The target is a predicted transcriptional regulator from the Pasteurellaceae, and the sequence used here may be a single domain of it. The site is mostly helical and adjoins a proline-containing loop, offering a mix of hydrophobic and charged side chains. The binder is a nanobody (VHH) of 119 residues.

Target sequence: MTQPEHNKLQLFTAEELAKPPFSIASRSTIWRWVKVGAFPKPIKCGRFRKWLLYDIEQWLLEQRKQALQGE

Starting nanobody: QVQLQESGGGLVQAGGSLRLSCAASGSTYPPYYMGWYRQAPGKLRELVAAINVYGTPIYADSVKGRFTISRDNAKNTVYLQMNSLKAEDTAVYYCNAFQMLRGRLLDYWGQGTQVTVSS

Residues are numbered sequentially along each chain, not by an antibody scheme. All structures here are models, and every verdict on binding is a prediction drawn from the modelled interface rather than a measurement.

The target's loop runs from Pro20 to Ala25, and its main helical face extends from Leu53 to Leu68. At the start, the nanobody's CDR1 and CDR2 lie near the loop and the beginning of that face, CDR3 spans the loop and the middle of the face, and the framework reaches the far end. Each step is compared with the baseline, meaning the best design up to that point.

The first step, Asn96→Gln in CDR3, is predicted to be tolerated, with no real change. Asn96 hydrogen-bonds to the target's Arg64, whereas the longer glutamine simply rests against it. The new contact may make up for the lost bond, and the baseline keeps asparagine.

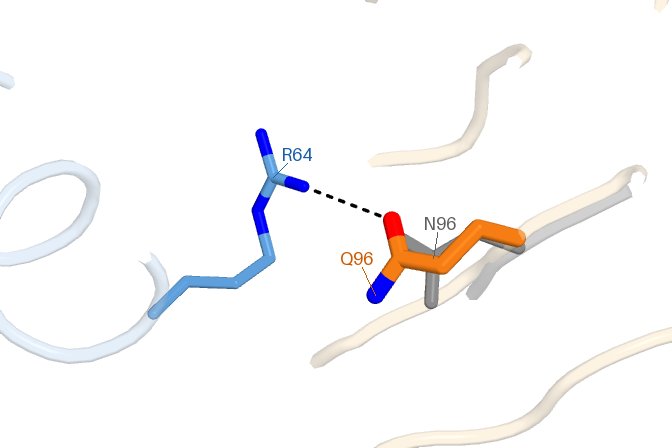
Asn96→Gln beside the target's Arg64, with the old side chain in gray, the new one in orange and target residues in blue. In every panel, a dashed line is a polar contact in that particular model; the text goes by what most predictions agree on, which may be fewer bonds.

Asn52→Tyr in CDR2 is predicted to be severely damaging. The small amide of Asn52 donates a hydrogen bond to the target's Glu57, and with tyrosine in its place the nanobody cannot be positioned reliably. A bulky ring is probably a poor substitute at this short-range polar contact. Asn52 stays.

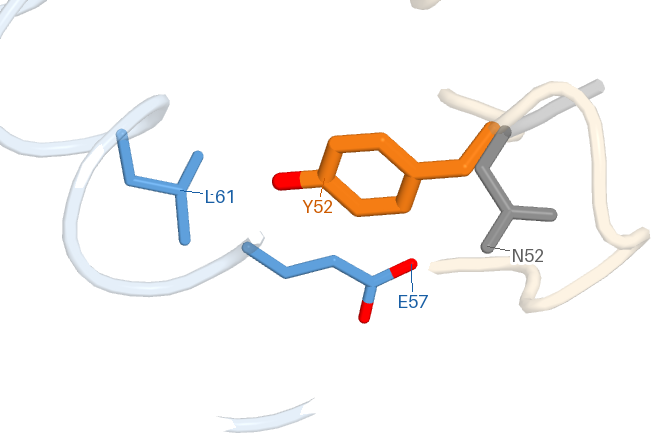
Asn52→Tyr with the target's Glu57 and Leu61.

Tyr54→Phe, also in CDR2, is predicted to be advantageous. The tyrosine lies against the target's Leu53, while the phenylalanine settles against Pro21 and Phe22 in the target's loop. Without a hydroxyl that needs water or a bonding partner, the ring plausibly sits more comfortably on this nonpolar patch. Phe54 enters the baseline.

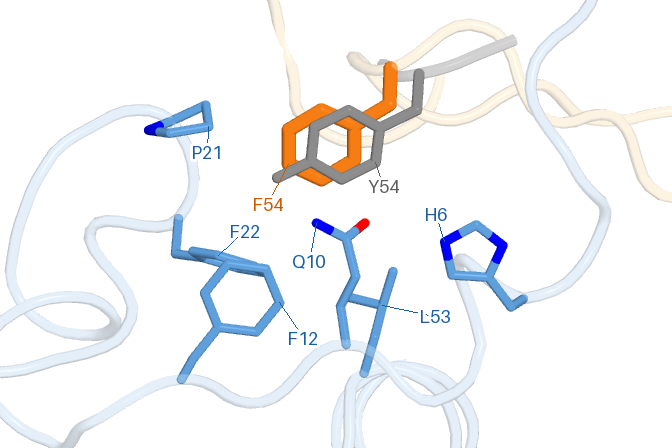
Tyr54→Phe among the target's Phe12, Pro21, Phe22 and Leu53.

For Leu105→Phe in CDR3, the prediction is damaging. Leucine only grazes the target's Gln63, Arg64 and Ala67, and phenylalanine makes fuller contact with them. The binder's Tyr37 and Trp109 also gain contact with the target's Leu68, and its Met100 with the target's Trp33. However, the hydrogen bond from the binder's Asn96 to Arg64 disappears. The added packing may come with an unfavorable shift around that arginine, and the mutation is not adopted at this step.

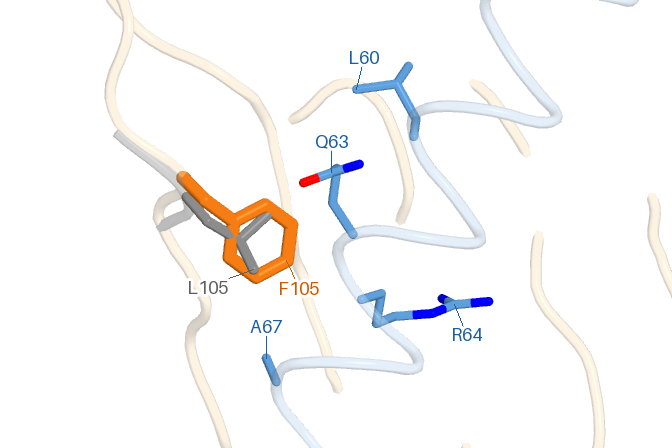
Leu105→Phe next to the target's Leu60, Gln63, Arg64 and Ala67.

Phe98→Ile in CDR3 is predicted to be highly damaging. Both side chains touch the target's Arg64, but a branched aliphatic group lacks the flat face that a ring can offer an arginine. At the target's Ser23, the binder's Arg102 loses a backbone hydrogen bond while its Tyr29 gains a hydrogen bond. The effect thus seems to spread along CDR3, though these contacts only partly explain its size. Phe98 is retained.

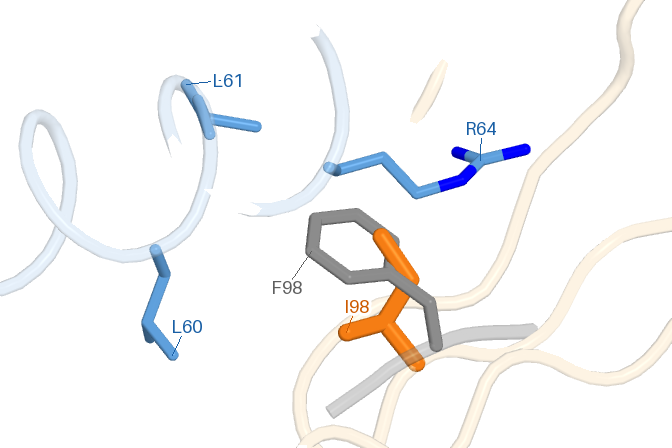
Phe98→Ile facing the target's Leu60, Leu61 and Arg64.

In CDR1, Tyr32→Phe is predicted to be damaging. The ring still lies against the target's Phe22, Glu57 and Leu60, but the hydrogen bond to Glu57 goes with the hydroxyl. The binder's neighboring Tyr33 picks up a bond to that glutamate, apparently without making good the loss. Unlike the hydroxyl removed at position 54, this one has a charged partner, and the baseline keeps it.

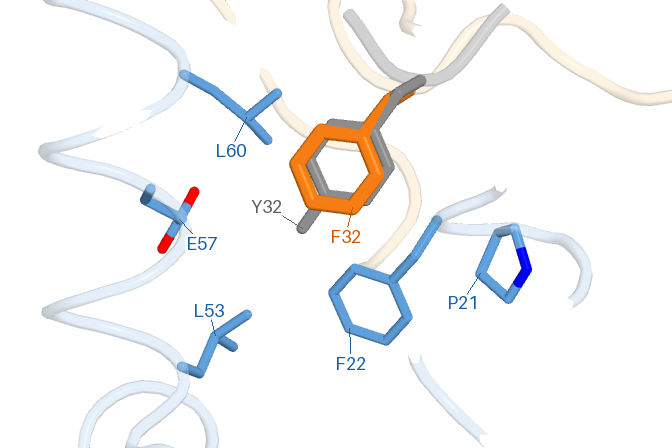
Tyr32→Phe with the target's Pro21, Phe22, Glu57 and Leu60.

The CDR3 combination Met100→Phe/Leu101→Ser/Arg102→Gly is predicted to be damaging. Phe100 keeps methionine's contacts with the target's Ile24, Trp59 and Gln63 and adds Leu60. Ser101 skims the target's Ser23 but no longer Ile24, and Gly102 keeps the backbone hydrogen bond to Ser23 while losing the one to Ile24. The binder's Tyr37 and Trp109 gain contact with the target's Leu68. Weaker backbone pairing or a more flexible loop could be the cost, but no single mutation can be blamed, and none is kept.

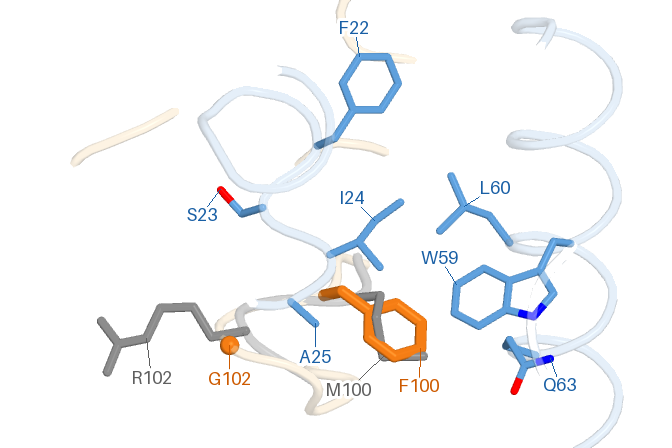
Met100→Phe and Arg102→Gly near the target's Ser23, Ile24, Trp59, Leu60 and Gln63.

Phe54→Leu/Thr56→Ser/Gly103→Asn, spanning CDR2 and CDR3, is predicted to be very damaging, and no dependable binding arrangement emerges. In the baseline, Phe54 covers the target's Pro21 and Phe22, Thr56 brushes its Asn7, and Gly103 bonds backbone to backbone with its Ile24. Losing the ring could matter, as could adding a side chain where glycine allows a tight turn. The effects cannot be separated, and the set is dropped.

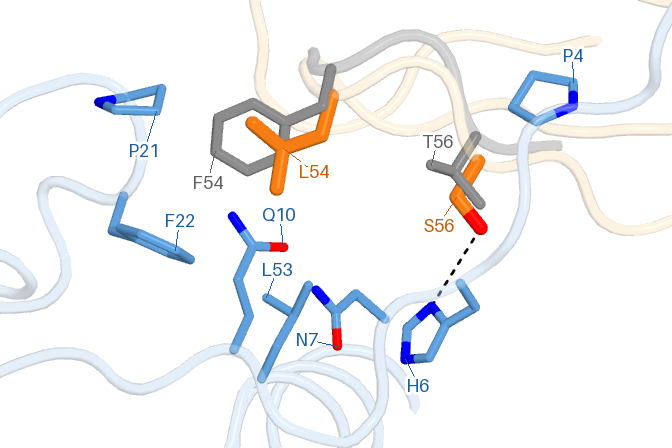
Phe54→Leu and Thr56→Ser near the target's Asn7, Pro21, Phe22 and Leu53.

Tyr33→Phe in CDR1 is predicted to be tolerated, leaving the design about level. The ring maintains contact with the target's Glu57 and Leu61 and adds Leu60. Tyr33 makes no hydrogen bond to the target in this baseline, which may be why its hydroxyl is dispensable here. With nothing gained, tyrosine stays.

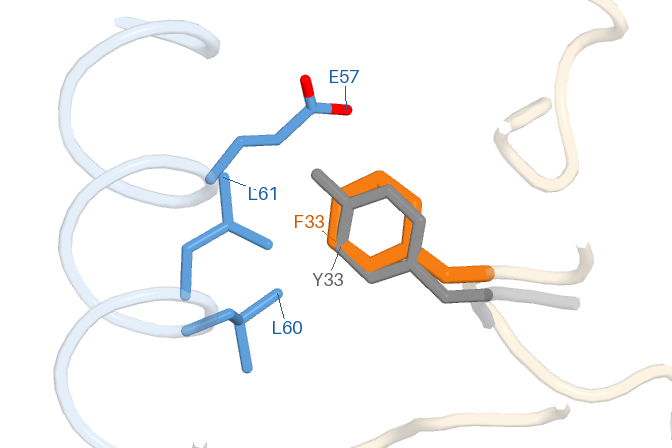
Tyr33→Phe against the target's Glu57, Leu60 and Leu61.

Despite being a swap between isomers, Leu101→Ile in CDR3 is predicted to be damaging. Either residue makes only glancing contact with the target's Ser23 and Ile24, and the binder's Thr56 actually gains a contact with the target's Pro4 and a hydrogen bond to its Asn7. The contacts do not explain the decline. Leu101 remains.

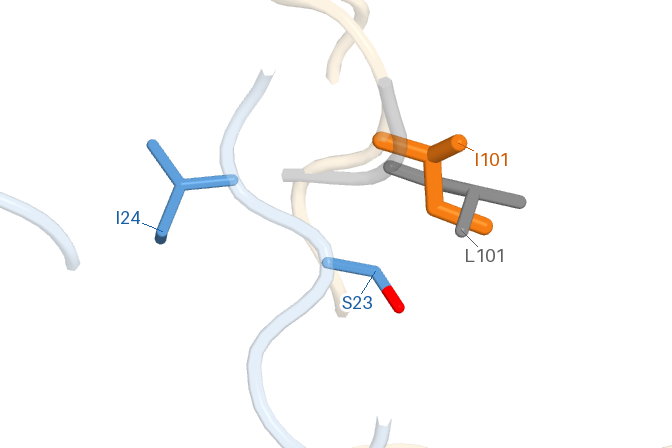
Leu101→Ile beside the target's Ser23 and Ile24.

Val53→Ala/Leu105→Phe/Asp107→Glu, across CDR2 and CDR3, is predicted to be advantageous. Ala53 preserves the contact with the target's Pro21, and Glu107 preserves the salt bridge that aspartate makes with the target's Arg64. Phe105 replaces leucine's light touch with packing along the target's Leu60, Gln63, Arg64 and Ala67. Elsewhere, the binder's Phe54 reaches the target's Phe12, and its Tyr33 gains a hydrogen bond to Glu57 while leaving Leu61.

Since Leu105→Phe alone is predicted to hurt the same baseline, its value appears to depend on its companions. The longer glutamate might let the salt bridge coexist with the ring, but the credit belongs to the set, and all three mutations are carried forward.

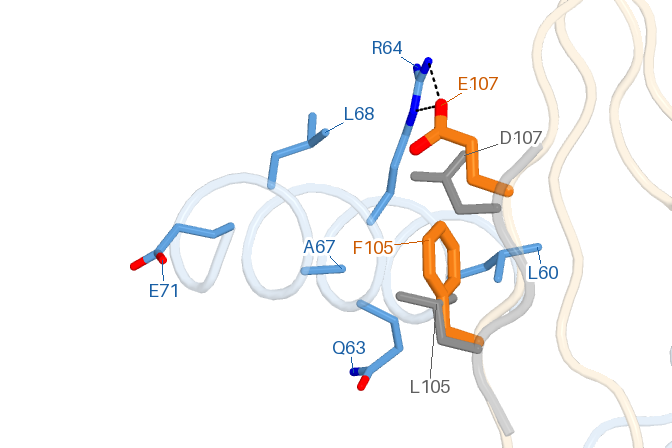
Leu105→Phe and Asp107→Glu along the target's Leu60, Gln63, Arg64 and Ala67.

Gln99→Gly in CDR3 is predicted to be advantageous. Position 99 has only marginal contact with the target's Leu60 before and after. The differences lie nearby: the binder's Glu107 now lies against Arg64 as well as pairing with its charge, and its Met100 loses contact with the target's Gln63. Glycine may give CDR3 the room or backbone freedom to seat better. It joins the baseline.

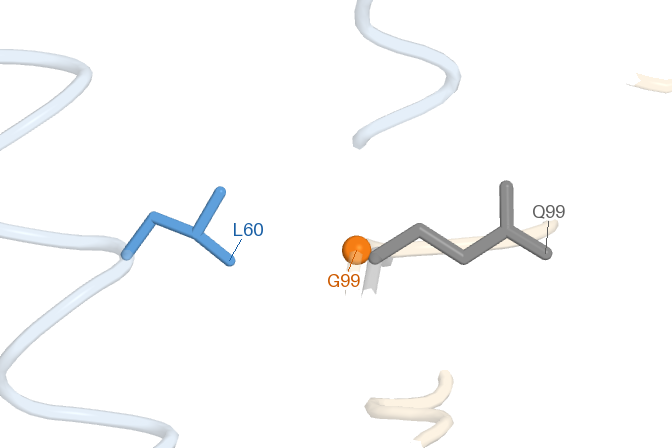
Gln99→Gly near the target's Leu60.

Tried on this updated baseline, Asn52→Tyr is again predicted to be severely damaging. This time the complex can be modelled, and the tyrosine leans on the target's Glu57 without the hydrogen bond that asparagine makes. The binder's Tyr33 also loses its packing against Glu57 and Leu60. The ring appears both to remove a polar contact and to disturb a neighbor, so Asn52 stays.

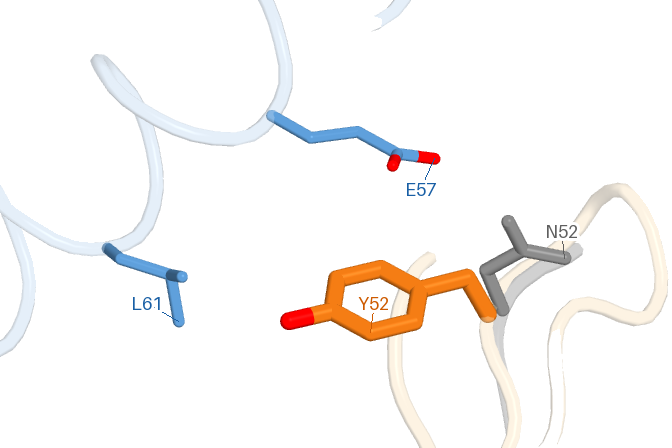
Asn52→Tyr in the updated baseline, with the target's Glu57 and Leu61.

The prediction for Tyr32→Arg in CDR1 is strongly damaging, and the model settles on no trustworthy placement. Tyr32 fits against the target's Pro21, Phe22, Glu57 and Leu60 while hydrogen-bonding to Glu57. Arginine could in principle pair with the glutamate, but a flexible charged chain probably cannot replace a ring in such nonpolar surroundings. The mutation is discarded.

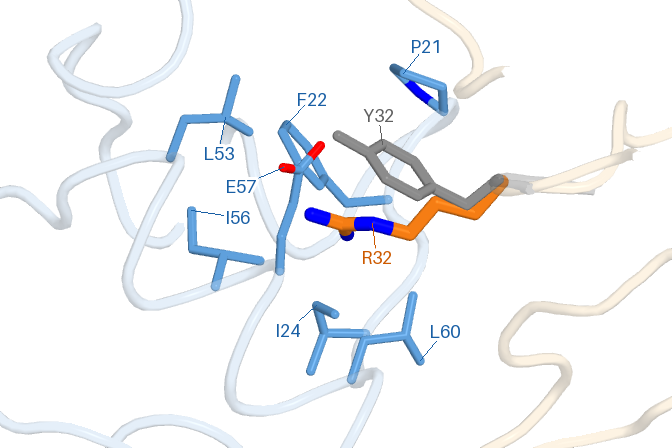
Tyr32→Arg laid onto the baseline's pose, with the target's Pro21, Phe22, Glu57 and Leu60.

Tyr29→Met/Tyr33→Asp/Gly99→Ala, in CDR1 and CDR3, is predicted to be highly damaging and gives no reliable complex. In the baseline, Tyr29 and Gly99 have only slight contact with the target's Ser23 and Leu60 respectively, while Tyr33 bonds to Glu57 and lies against it and Leu60. Aspartate at 33 would remove that ring and put a negative charge near the glutamate. That is a plausible cause, though not an isolated one, and the baseline is unchanged.

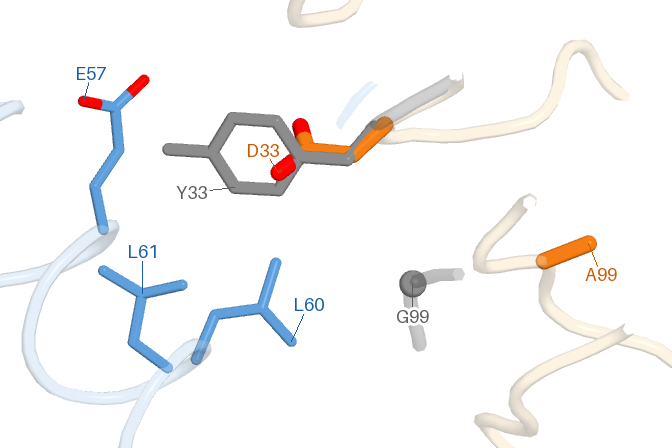
Tyr33→Asp and Gly99→Ala laid onto the baseline's pose, with the target's Glu57, Leu60 and Leu61.

Tyr32→Asp/Thr56→Ala/Phe98→Ile touches every CDR and is predicted to be severely damaging, again without a credible pose. It removes the Tyr32 ring, brings an acid toward the target's Glu57, and replaces Phe98, which by now lies against the target's Leu60, Leu61 and Arg64. Thr56 has only a faint contact with the target's Asn7 to lose. The result agrees with the single mutations at 32 and 98, although the shares are unknown. None of the set is kept.

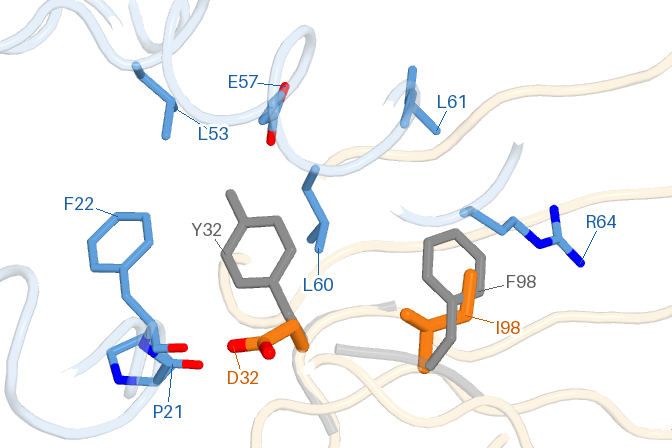
Tyr32→Asp and Phe98→Ile laid onto the baseline's pose, with the target's Phe22, Glu57, Leu60, Leu61 and Arg64.

On its own, Gly99→Ala in CDR3 is predicted to be damaging. Alanine grazes the target's Leu60 just as glycine does, so the contacts offer no explanation. With both glutamine and alanine faring worse than glycine, the likeliest inference is that this position benefits from having no side chain. Gly99 is retained.

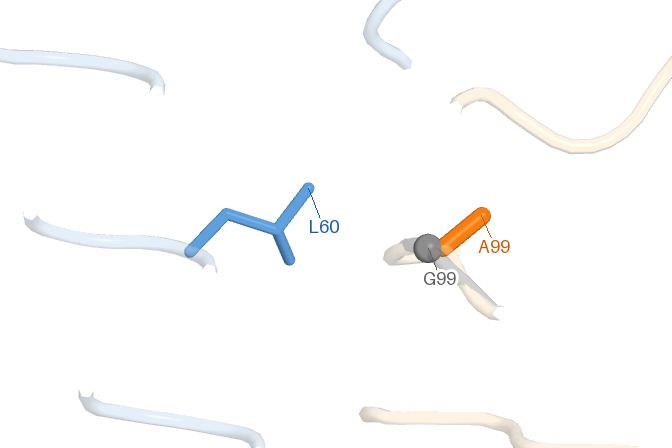
Gly99→Ala near the target's Leu60.

Glu107→Tyr in CDR3 is predicted to be damaging. Tyrosine spreads over the target's Arg64, Ala67 and Leu68 but gives up the salt bridge to Arg64, and the binder's Phe98 and Phe105 both lose contact with the target's Leu60. Broader coverage at the edge seems not to repay the lost charge pair and central packing. Glutamate stays.

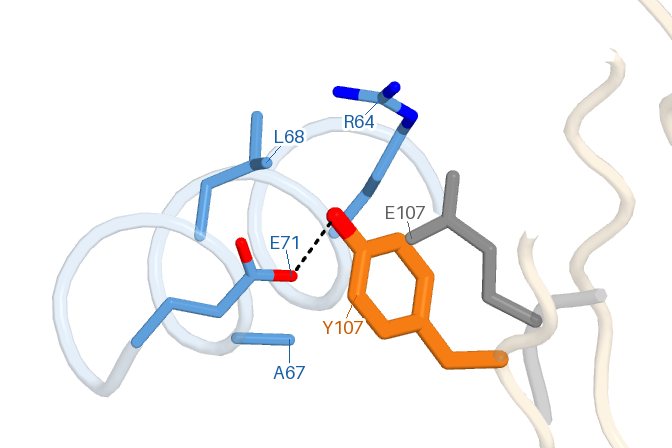
Glu107→Tyr with the target's Arg64, Ala67, Leu68 and Glu71.

Asn96→Ile in CDR3 is predicted to be damaging. The hydrogen bond to the target's Arg64 gives way to a faint contact, and the binder's Phe98 comes away from the target's Leu60. Glutamine also gives up that bond yet is tolerated, so the position may need a polar residue that stays in touch with the arginine more than it needs the bond itself. The baseline keeps Asn96.

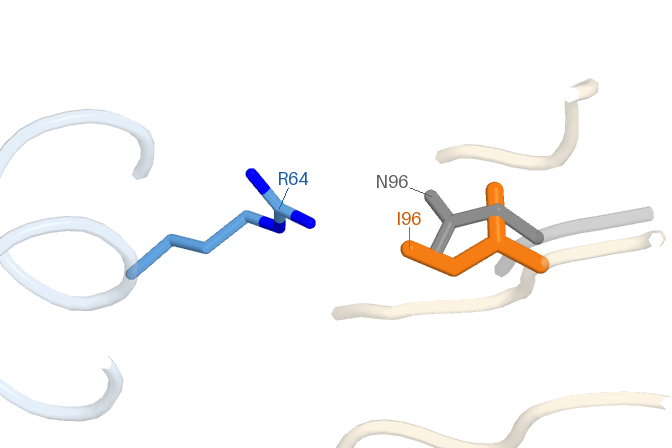
Asn96→Ile beside the target's Arg64.

The best design overall carries Val53→Ala/Tyr54→Phe/Gln99→Gly/Leu105→Phe/Asp107→Glu. It is predicted to bind far better than the starting nanobody, and its interface is modelled with confidence.

Final nanobody: QVQLQESGGGLVQAGGSLRLSCAASGSTYPPYYMGWYRQAPGKLRELVAAINAFGTPIYADSVKGRFTISRDNAKNTVYLQMNSLKAEDTAVYYCNAFGMLRGRFLEYWGQGTQVTVSS

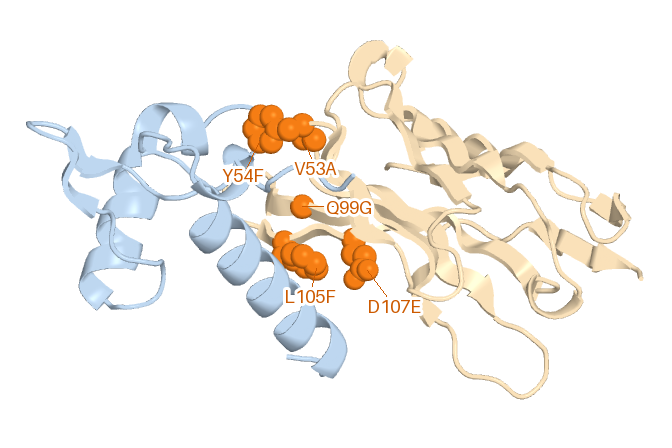
The whole final complex, with the target in pale blue, the binder in pale orange and the side chains that differ from the start as orange spheres.

The predictions favor a binder that surrounds the target's Glu57 and Arg64 with polar partners and covers the nearby hydrophobic surface with rings. Glu57 takes hydrogen bonds from the binder's Tyr32, Tyr33 and Asn52. Position 32 does best with both ring and hydroxyl, and 52 with the small amide, while 33 accepts phenylalanine where that is tested. Arg64 is best met by an acid at 107, a polar amide at 96 and an aromatic ring at 98, with the framework's Tyr37 adding a hydrogen bond in the final model.

On the nonpolar side, the models favor phenylalanine at 54 against the target's Phe12, Pro21, Phe22 and Leu53. Phe105 suits the helix around the target's Leu60 and Ala67, but is favored only when accompanied by Ala53 and Glu107. The preferred CDR3 has glycine at 99, keeps Met100 against the target's Ile24, Trp59 and Leu60, retains Leu101, and pairs the backbone of Arg102 and Gly103 with the target's Ser23 and Ile24.

The predictions argue against a bulky ring at 52, charged replacements for the tyrosines facing Glu57, isoleucine at 96, 98 or 101, and a side chain at 99. They also disfavor trading the salt bridge to Arg64 for extra packing, since more contact with this target does not by itself mean stronger predicted binding.